# Side-chain replacements in a minibinder against desulfoferrodoxin

The binder covered a patch of bacterial desulfoferrodoxin formed by several strands, their neighboring loops and the amino terminus. This surface mixed aromatic and aliphatic side chains with charged groups and exposed backbone. The 84-residue binder faced it mainly with four strands.

Target sequence: MEVLTGNVNEEKHVPFVEEMENGYRVTVGKPALHPMKEKHLIEFIELYVDGVLVGKKEFSADEEPVAVFEVAKGKQVFAREFCNLHGLWQGELE

Starting binder sequence: GKISEKEREELYKLLLKEMFKVAKEKGYKIEAIQAMYFKNIFYFFVFYKDKKGEWVLYNYRATKENGKLKIKVYINSEEEIFNQ

Here is the predicted structure of the unmutated complex.
Amino acid sequence: MEVLTGNVNEEKHVPFVEEMENGYRVTVGKPALHPMKEKHLIEFIELYVDGVLVGKKEFSADEEPVAVFEVAKGKQVFAREFCNLHGLWQGELE
Amino acid sequence: GKISEKEREELYKLLLKEMFKVAKEKGYKIEAIQAMYFKNIFYFFVFYKDKKGEWVLYNYRATKENGKLKIKVYINSEEEIFNQ
């Protein structure tokens, strides 16, 4: 299965990964957060550090699509998020 | 309800056929597909390009209600009822 990165219109879906003091924060949607309606929401965010899934946050309709992961830092960090309308998306820590 | 692994395999085959049918009927180019099973919903995404090179996204969702599989389709974020 192919994971889409930046090819279908908009930074709305590529998860934005940023380093925090004790881990990472992942946000879906720029400049505005992705909608979170029952029929159109980010279902989950997963964080991978050095190829290992280290955290997953699942969302419901009334939540903001933001996840904070307090995890050991690594060299290669990326996140995946699943939008129930627009599929699975991946973004790298830059 | 829960959709069994066997049912998901049959859904995948069915939706692959539908994908090729849509591509032929609309003149779309198939760029990518994704399948996902999450919280008892089977998702099948088809990423097409139309004749102008613009993206068209088909999102099929299968659920099991009262022992019966039902499929809805959303095209470019709009809901459309998938006729079976």
């Amino acid at each position: 299965m192919e994971v889409l990165t930046g090819n279908v219109n908009e930074e709305k879906h590529v998860p934005f990964v940023e380093e925090m003091e004790n881990g990472y924060r992942v946000t879906v949607g720029k400049p505005a957060l992705h909608p979170m309606k029952e029929k159109h929401l980010i279902e989950f965010i997963e964080l991978y550090v050095d190829g290992v899934l280290v955290g997953k946050k699942e969302f419901s309709a009334d939540e903001e699509p933001v996840a904070v992961f307090e995890v050991a830092k690594g060299k290669q960090v990326f996140a995946r998020e699943f939008c129930n309308l627009h599929g699975l998306w991946q973004g790298e820590l830059e | 309800g829960k959709i069994s692994e066997k049912e998901r395999e049959e859904l995948y085959k069915l939706l692959l056929k539908e994908m090729f049918k849509v591509a032929k009927e609309k003149g779309y180019k198939i760029e990518a597909i994704q399948a996902m099973y999450f919280k008892n919903i089977f998702y099948f995404f088809v990423f097409y390009k139309d004749k102008k090179g613009e993206w068209v996204l088909y999102n099929y969702r299968a659920t099991k209600e009262n022992g019966k599989l039902k499929i809805k389709v959303y095209i470019n974020s709009e809901e459309e009822i998938f006729n079976q």

Every structure and effect reported here was predicted by computation, not measured. Each variant was made from the running best and compared with it, and all replacements were in the binder.

## 1. Leu57 to Val

Leu57, on the binder's third strand, rested against target His86. The Val form was predicted to perform on a par with the running best. The shorter side chain kept no steady target contact, while binder Asn76 reached His86 and binder Gln34 reached target Gly87, possibly offsetting the loss.

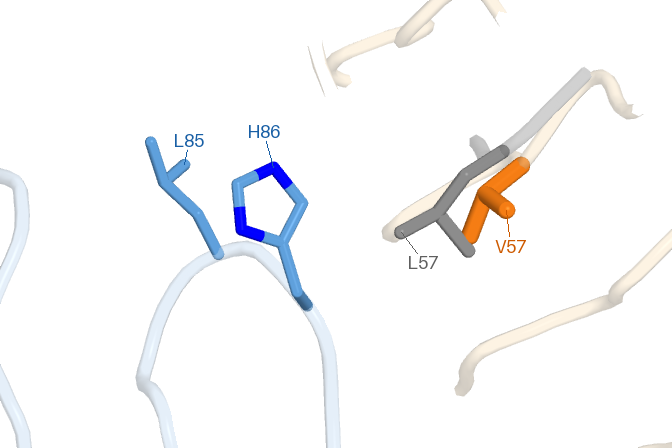
Leu57 to Val, with the old side chain in gray, the new one in orange and target Leu85 and His86 in blue. Each close-up shows one of several predicted models, with close polar atoms joined by dashes; the text follows the consensus of the predictions, so the two can differ.

## 2. Tyr74 to Phe

Tyr74, on the fourth strand, lay against target Leu85. The modeled complex suggested that removing its hydroxyl did not change binding. Phe74 had no lasting contact with the target, so the original contact probably contributed little.

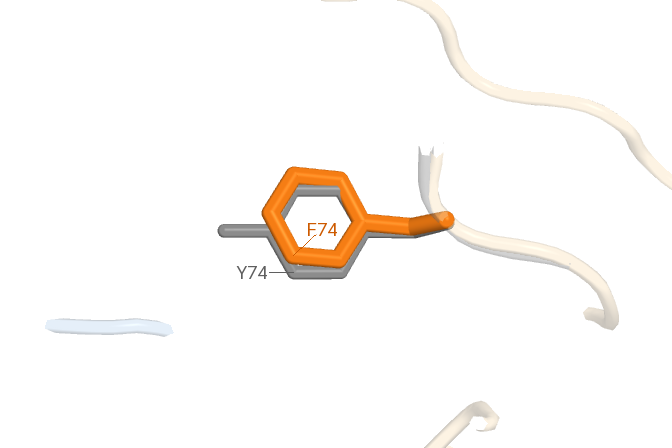
Tyr74 to Phe, with the old binder overlaid on the new pose and no target residue near enough to draw.

## 3. Arg61 to Leu

Arg61, on the third strand, formed a hydrogen bond to the backbone of target Asn84. Leu in its place left predicted binding as it was. The bond disappeared, but binder Asn59 gained one to the backbone of target Leu85, which may have compensated.

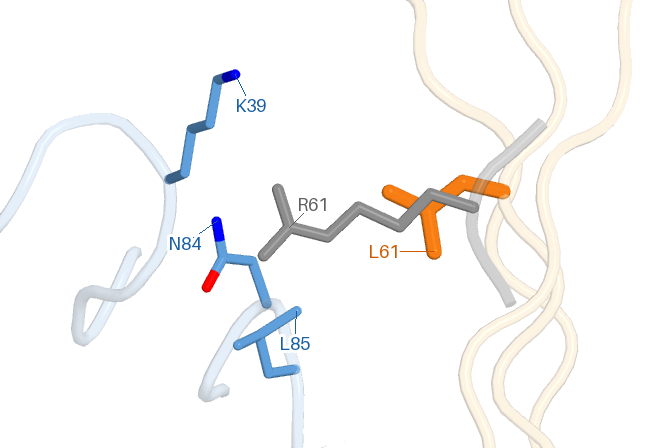
Arg61 to Leu beside target Lys39, Asn84 and Leu85.

## 4. Phe38 to Tyr and Phe45 to Tyr

Phe38, on the first strand, contacted target Glu43, Phe44 and Glu58. Phe45, on the second, covered target Phe82 and Asn84 through Gly87. Per the model, adding a hydroxyl to both rings probably did not alter affinity.

Tyr38 hydrogen-bonded to target Glu58, and Tyr45 to the backbone of target Cys83 and Asn84, while binder Asn59 lost its bond to Asn84. Polar groups give up water on entering an interface, so the new bonds may only have repaid their cost.

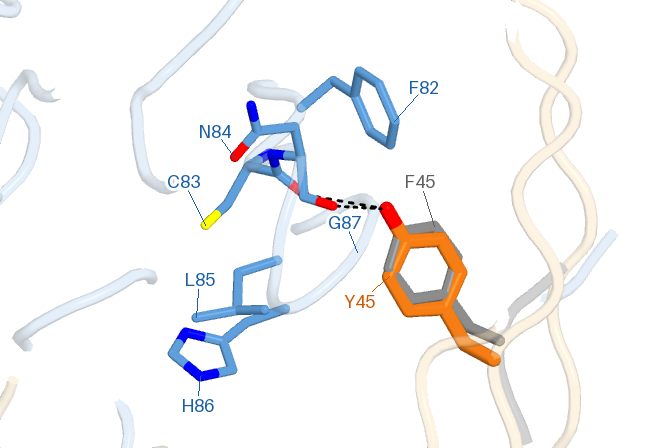
Phe45 to Tyr with target Phe82 through Gly87.

## 5. Ala35 to Val and Tyr43 to Glu

Ala35, on the first strand, grazed target Met1, and Tyr43, on the second, sat against target Phe82 and Asn84. In this binder, the two replacements sharply reduced predicted binding. No reliable pose emerged. Exchanging an aromatic ring for a carboxylate beside target Phe82 and near target Glu43 was a plausible cause, although a role for Val35 could not be excluded.

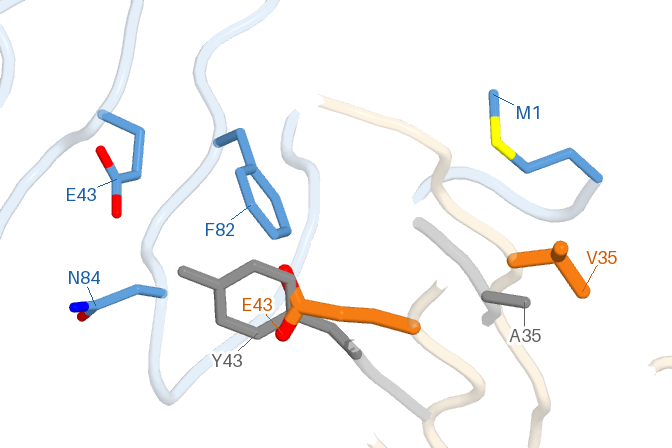
Tyr43 to Glu and Ala35 to Val with target Met1, Glu43, Phe82 and Asn84.

## 6. Leu57 to Asp

Leu57, which touched target His86, was exchanged for a short acidic residue. The Asp form was computed to bind about as well as the running best. Like Val before it, Asp made no persistent contact, suggesting that the interface depended little on this side chain.

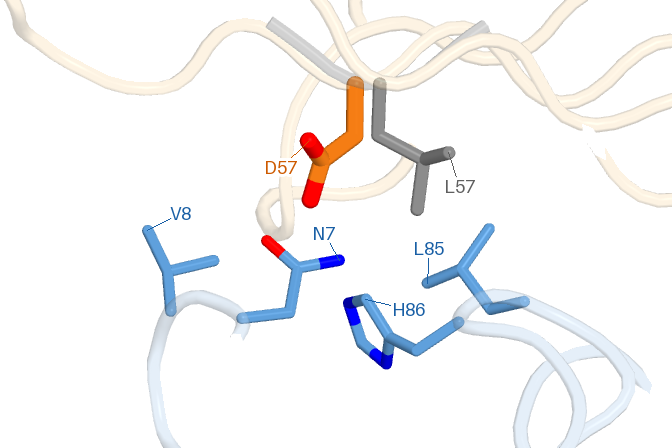
Leu57 to Asp with target Asn7, Val8, Leu85 and His86.

## 7. Tyr43 to Lys and Asn59 to Arg

Tyr43 lay on target Phe82 and Asn84, and Asn59, on the third strand, bonded to the Asn84 backbone. The model suggested that making both basic greatly loosened binding. The binder could not be placed with confidence. Both variants with a charge in place of Tyr43 had now fared badly, which pointed to a need for its ring, but neither isolated that position, and the long Arg59 might also have crowded the target.

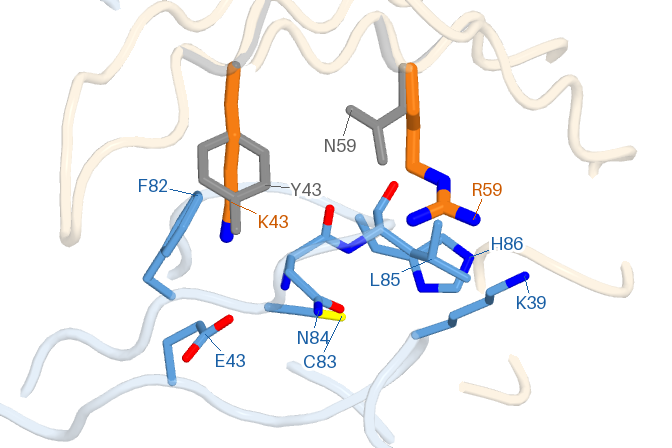
Tyr43 to Lys and Asn59 to Arg, overlaid on the earlier design's pose, with target Lys39, Glu43 and Phe82 through His86.

## 8. Ala35 to Phe and Ser77 to Ala

Ala35 only brushed target Met1, and Ser77, in a binder loop, had no steady partner on the target. The pair of replacements left expected binding unchanged. Despite its size, Phe35 still made only glancing contact with Met1, as did Ala77 with target His86, so apparently little new surface was buried.

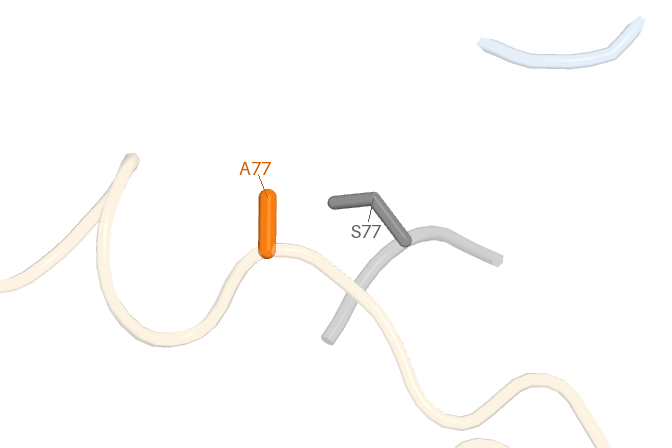
Ser77 to Ala, with the old binder overlaid on the new pose and no target residue in drawing range.

## 9. Gln34 to Met and Ala35 to Phe

Gln34, on the first strand, contacted target Met1 and Leu88 and bonded to the backbone of target Glu2 and Leu88. Ala35 just reached Met1. By the model's estimate, replacing both probably did not alter affinity.

Met34 lacked those hydrogen bonds but lay against target Glu2, Leu4, Gly87 and Leu88, while Phe35 again skimmed Met1. Broader packing, together with new contacts from binder Asn76 to target Leu85 and His86, may have balanced the loss.

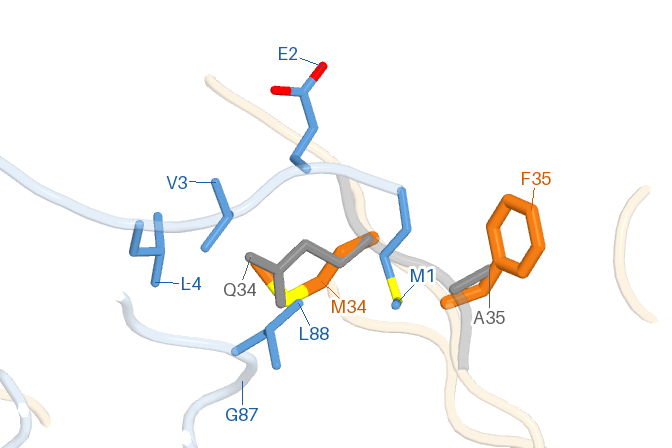
Gln34 to Met and Ala35 to Phe with target Met1 through Leu4, Gly87 and Leu88.

## 10. Ala35 to Trp

Ala35, with its marginal contact to target Met1, was replaced by the largest aromatic residue. In this binder, Trp boosted predicted binding, and the variant became the running best.

Trp35 packed against Met1. Methionine pairs well with aromatic faces, and the indole probably offered reach that Ala and Phe lacked. Elsewhere, binder Asn59 gained a hydrogen bond to the backbone of target Leu85, and binder Asn76 gained one to target His86.

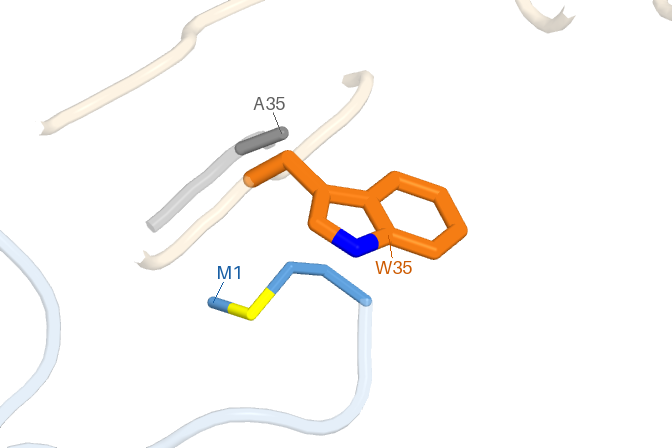
Ala35 to Trp beside target Met1.

## 11. Phe38 to Met

The ring of Phe38 rested on target Glu43, Phe44 and Glu58. The Met form was predicted to perform worse than the running best. Met38 reached the same three residues, so its partners did not explain the decline. A flexible chain may have covered them less well than a flat ring, and binder Asn76 also lost its bond to target His86.

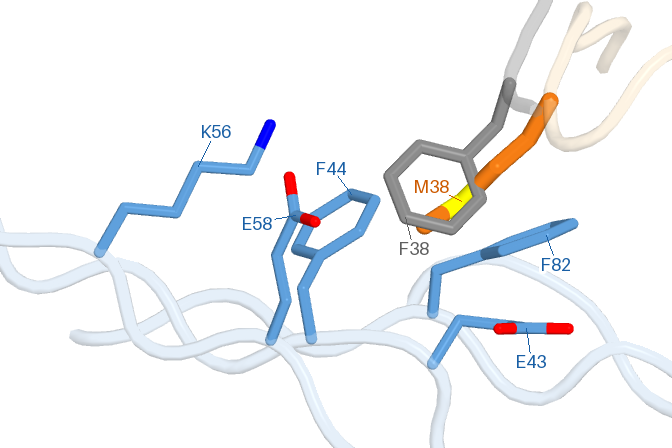
Phe38 to Met with target Glu43, Phe44, Lys56, Glu58 and Phe82.

## 12. Glu80 to Gln and Gln84 to Glu

Glu80, in the binder's second helix, lightly touched target His86, and the terminal Gln84 grazed target Pro35, His40 and His86. The modeled complex suggested that this exchange of acid and amide loosened binding.

Neither new residue held a target contact. Hydrogen bonds were also lost from the backbone of binder Ile81 to target His13 and from binder Asn59 to target Leu85. Moving the charge may have unsettled the end of the binder, though the two replacements were not tested separately.

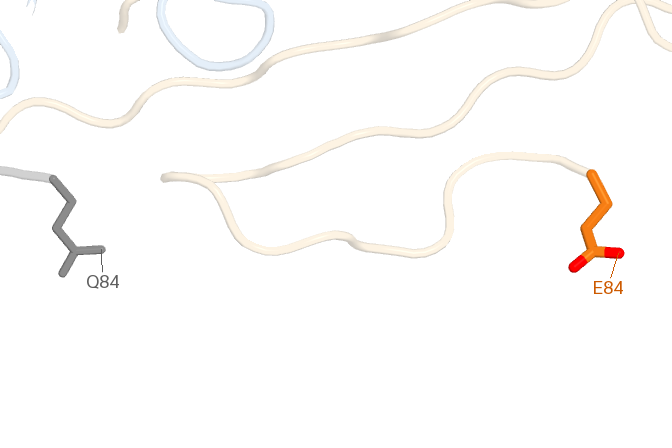
Gln84 to Glu, with the old binder overlaid on the new pose and no target residue close enough to show.

## 13. Met36 to Leu and Asn59 to Ser

Met36, on the first strand, contacted target Met1, Phe44, Phe82 and Leu88, while Asn59 bonded to the backbone of target Asn84 and Leu85. Together the replacements strengthened predicted binding, and both were carried forward with Trp35.

Leu36 kept only the two phenylalanines, and Ser59 only the Leu85 bond. Binder Arg61 settled against target Asn84, binder Trp55 met target Val8, and binder Ser77 took over from Asn76 in bonding to target His86. A salt bridge from binder Lys39 to target Glu43 was lost. More compact side chains may have let the sheet sit closer, but neither could be credited alone.

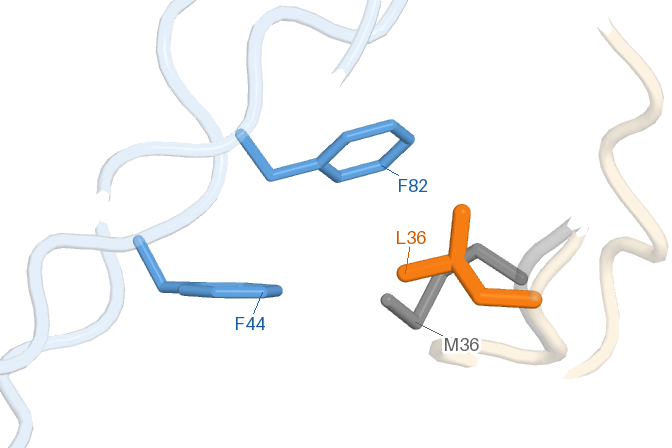
Met36 to Leu beside target Phe44 and Phe82, with the old binder overlaid on the new pose.

## 14. Ile33 to Val

Ile33, on the first strand, had no stable target contact. Per the model, shortening it to Val probably did not alter affinity. Val33 only brushed target Glu2, consistent with a peripheral position that accepted either branched side chain.

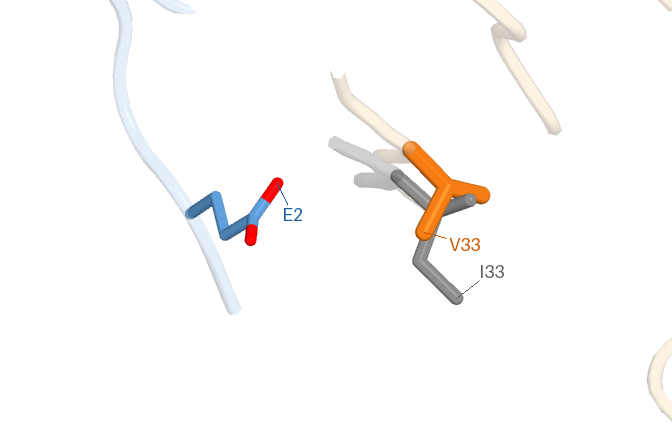
Ile33 to Val beside target Glu2.

## 15. Leu36 to Ile and Phe38 to Tyr

Leu36 sat on target Phe44 and Phe82, and Phe38 on target Glu43, Phe44 and Glu58. In this binder, the two replacements did not alter computed binding. Both kept their partners, with Ile36 adding target Met1 and Tyr38 adding target Phe82. Retaining an aliphatic and an aromatic side chain seemed to matter more than the extra contacts.

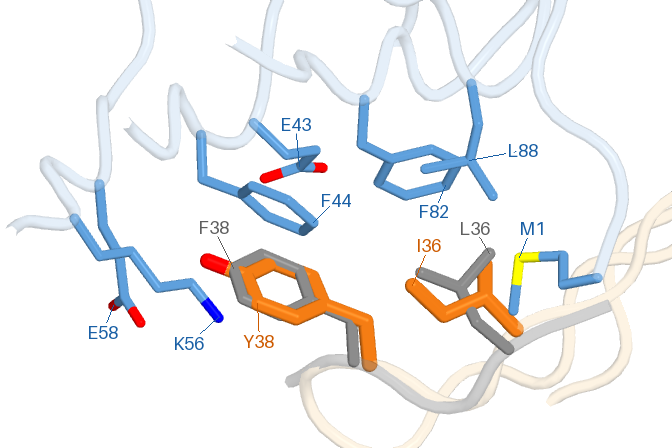
Phe38 to Tyr and Leu36 to Ile with target residues including Met1, Glu43, Phe44, Glu58 and Phe82.

## 16. Ser59 to Phe and Tyr74 to Gln

Both residues engaged target Leu85, Ser59 by bonding to its backbone and Tyr74 by packing. The doubly replaced form was predicted to perform far worse than the running best.

Phe59 pressed on target Asn84 and Leu85 without the hydrogen bond, Gln74 scarcely reached Leu85, and the binder shifted. Binder Phe45 lost contact with Asn84, and binder Arg61 lost its bond to the backbone of target Lys39. Since the Tyr74 contact had been dispensable in variant 2, bulk at position 59 was the likelier, though unproven, cause.

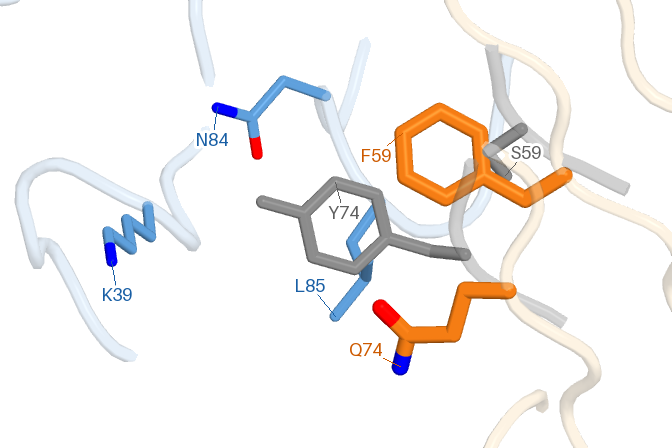
Ser59 to Phe and Tyr74 to Gln with target Lys39, Asn84 and Leu85.

## 17. Phe45 to Tyr

Phe45, spanning target Phe82 and Asn84 through Gly87, was this time replaced alone. The modeled complex suggested that Tyr loosened binding.

Tyr45 kept those contacts and again bonded to the backbone of target Cys83 and Asn84, so the contacts offered no explanation. Burying the hydroxyl may have cost more than the bonds returned. In variant 4, Tyr38 or the different neighboring residues could have masked such a penalty.

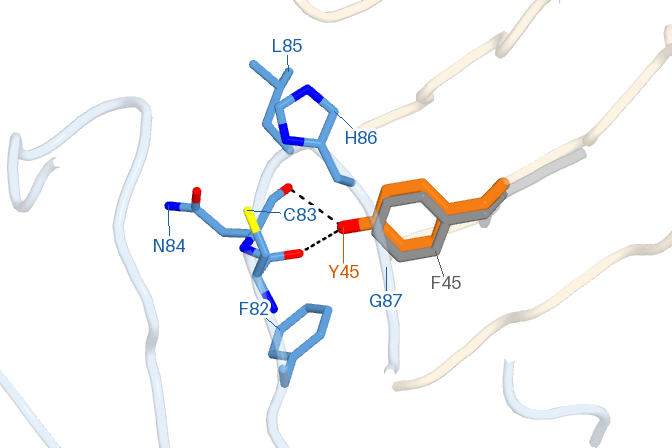
Phe45 to Tyr alongside target Phe82 through Gly87.

## 18. Ile33 to Val and Asn76 to Leu

Neither Ile33 nor Asn76, on the fourth strand, held a steady target contact in the running best. Replacing both strengthened predicted binding, and the pair was carried forward.

Leu76 packed against target Leu85, and the Val33 backbone bonded to target Glu2. In the binder's second helix, the backbones of Glu80 and Ile81 bonded to target His86 and His13, respectively, and binder Phe82 met target Glu11, although binder Trp55 and Ser77 each lost a contact. Val33 alone had been neutral, so the gain probably came from Leu76 or the combination, with the nonpolar contact perhaps helping to seat the helix.

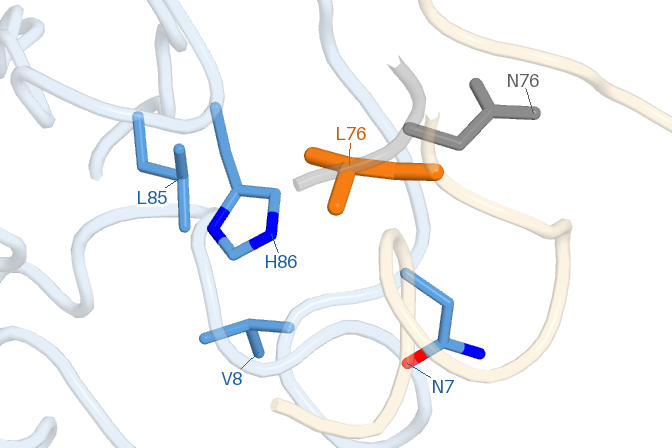
Asn76 to Leu with target Asn7, Val8, Leu85 and His86.

## 19. Phe38 to Tyr and Phe47 to Leu

Phe38 contacted target Glu43, Phe44 and Glu58, while Phe47, on the second strand, lay against target Leu4. According to the model, the two replacements probably lowered affinity.

Tyr38 retained its partners and bonded to Glu58, but Leu47 no longer reached Leu4, and binder Trp35 lost its packing with target Met1. Tyr38 had appeared in two neutral variants, which made the smaller residue at position 47 the more likely cause, without isolating it.

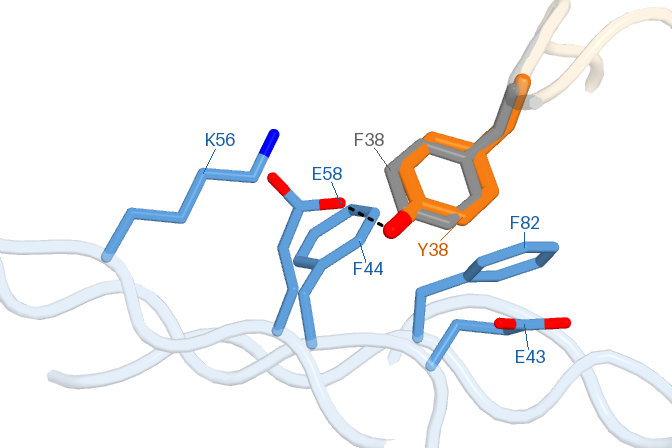
Phe38 to Tyr with target Glu43, Phe44, Lys56, Glu58 and Phe82.

## The final design and what the target favored

Variant 18 was the overall best and was predicted to bind far better than the starting design, with a confidently modeled interface. It carried Ile33 to Val, Ala35 to Trp, Met36 to Leu, Asn59 to Ser and Asn76 to Leu.

Final binder sequence: GKISEKEREELYKLLLKEMFKVAKEKGYKIEAVQWLYFKNIFYFFVFYKDKKGEWVLYSYRATKENGKLKIKVYILSEEEIFNQ

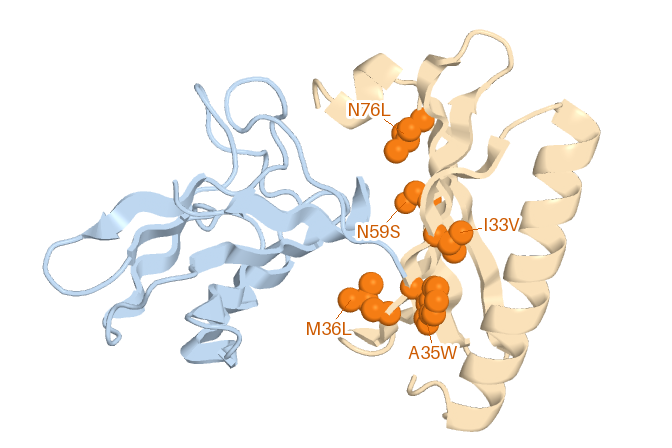
The whole final complex, with the target in pale blue, the binder in pale orange and side chains that differ from the start as orange spheres.

The predictions favored a largely nonpolar binder sheet with aromatic rings at its center: Tyr43 and Phe45 over target Phe82 and the segment following it, Phe38 over target Glu43, Phe44 and Glu58, and probably Phe47 against target Leu4. Around these, they favored Trp35 against target Met1, a branched aliphatic residue at binder position 36 against target Phe44 and Phe82, and Leu76 against target Leu85. A small polar residue at binder position 59 suited the Leu85 backbone. Binder positions 33, 34, 57, 61 and 74 each tolerated at least one replacement.

The predictions argued against Met at position 38 and, in the later design, a hydroxyl on ring 45, despite its added hydrogen bonds. On the weaker evidence of paired replacements, they also disfavored a charge at position 43, bulk at 59, a smaller side chain at 47, and moving the binder's negative charge from position 80 to 84.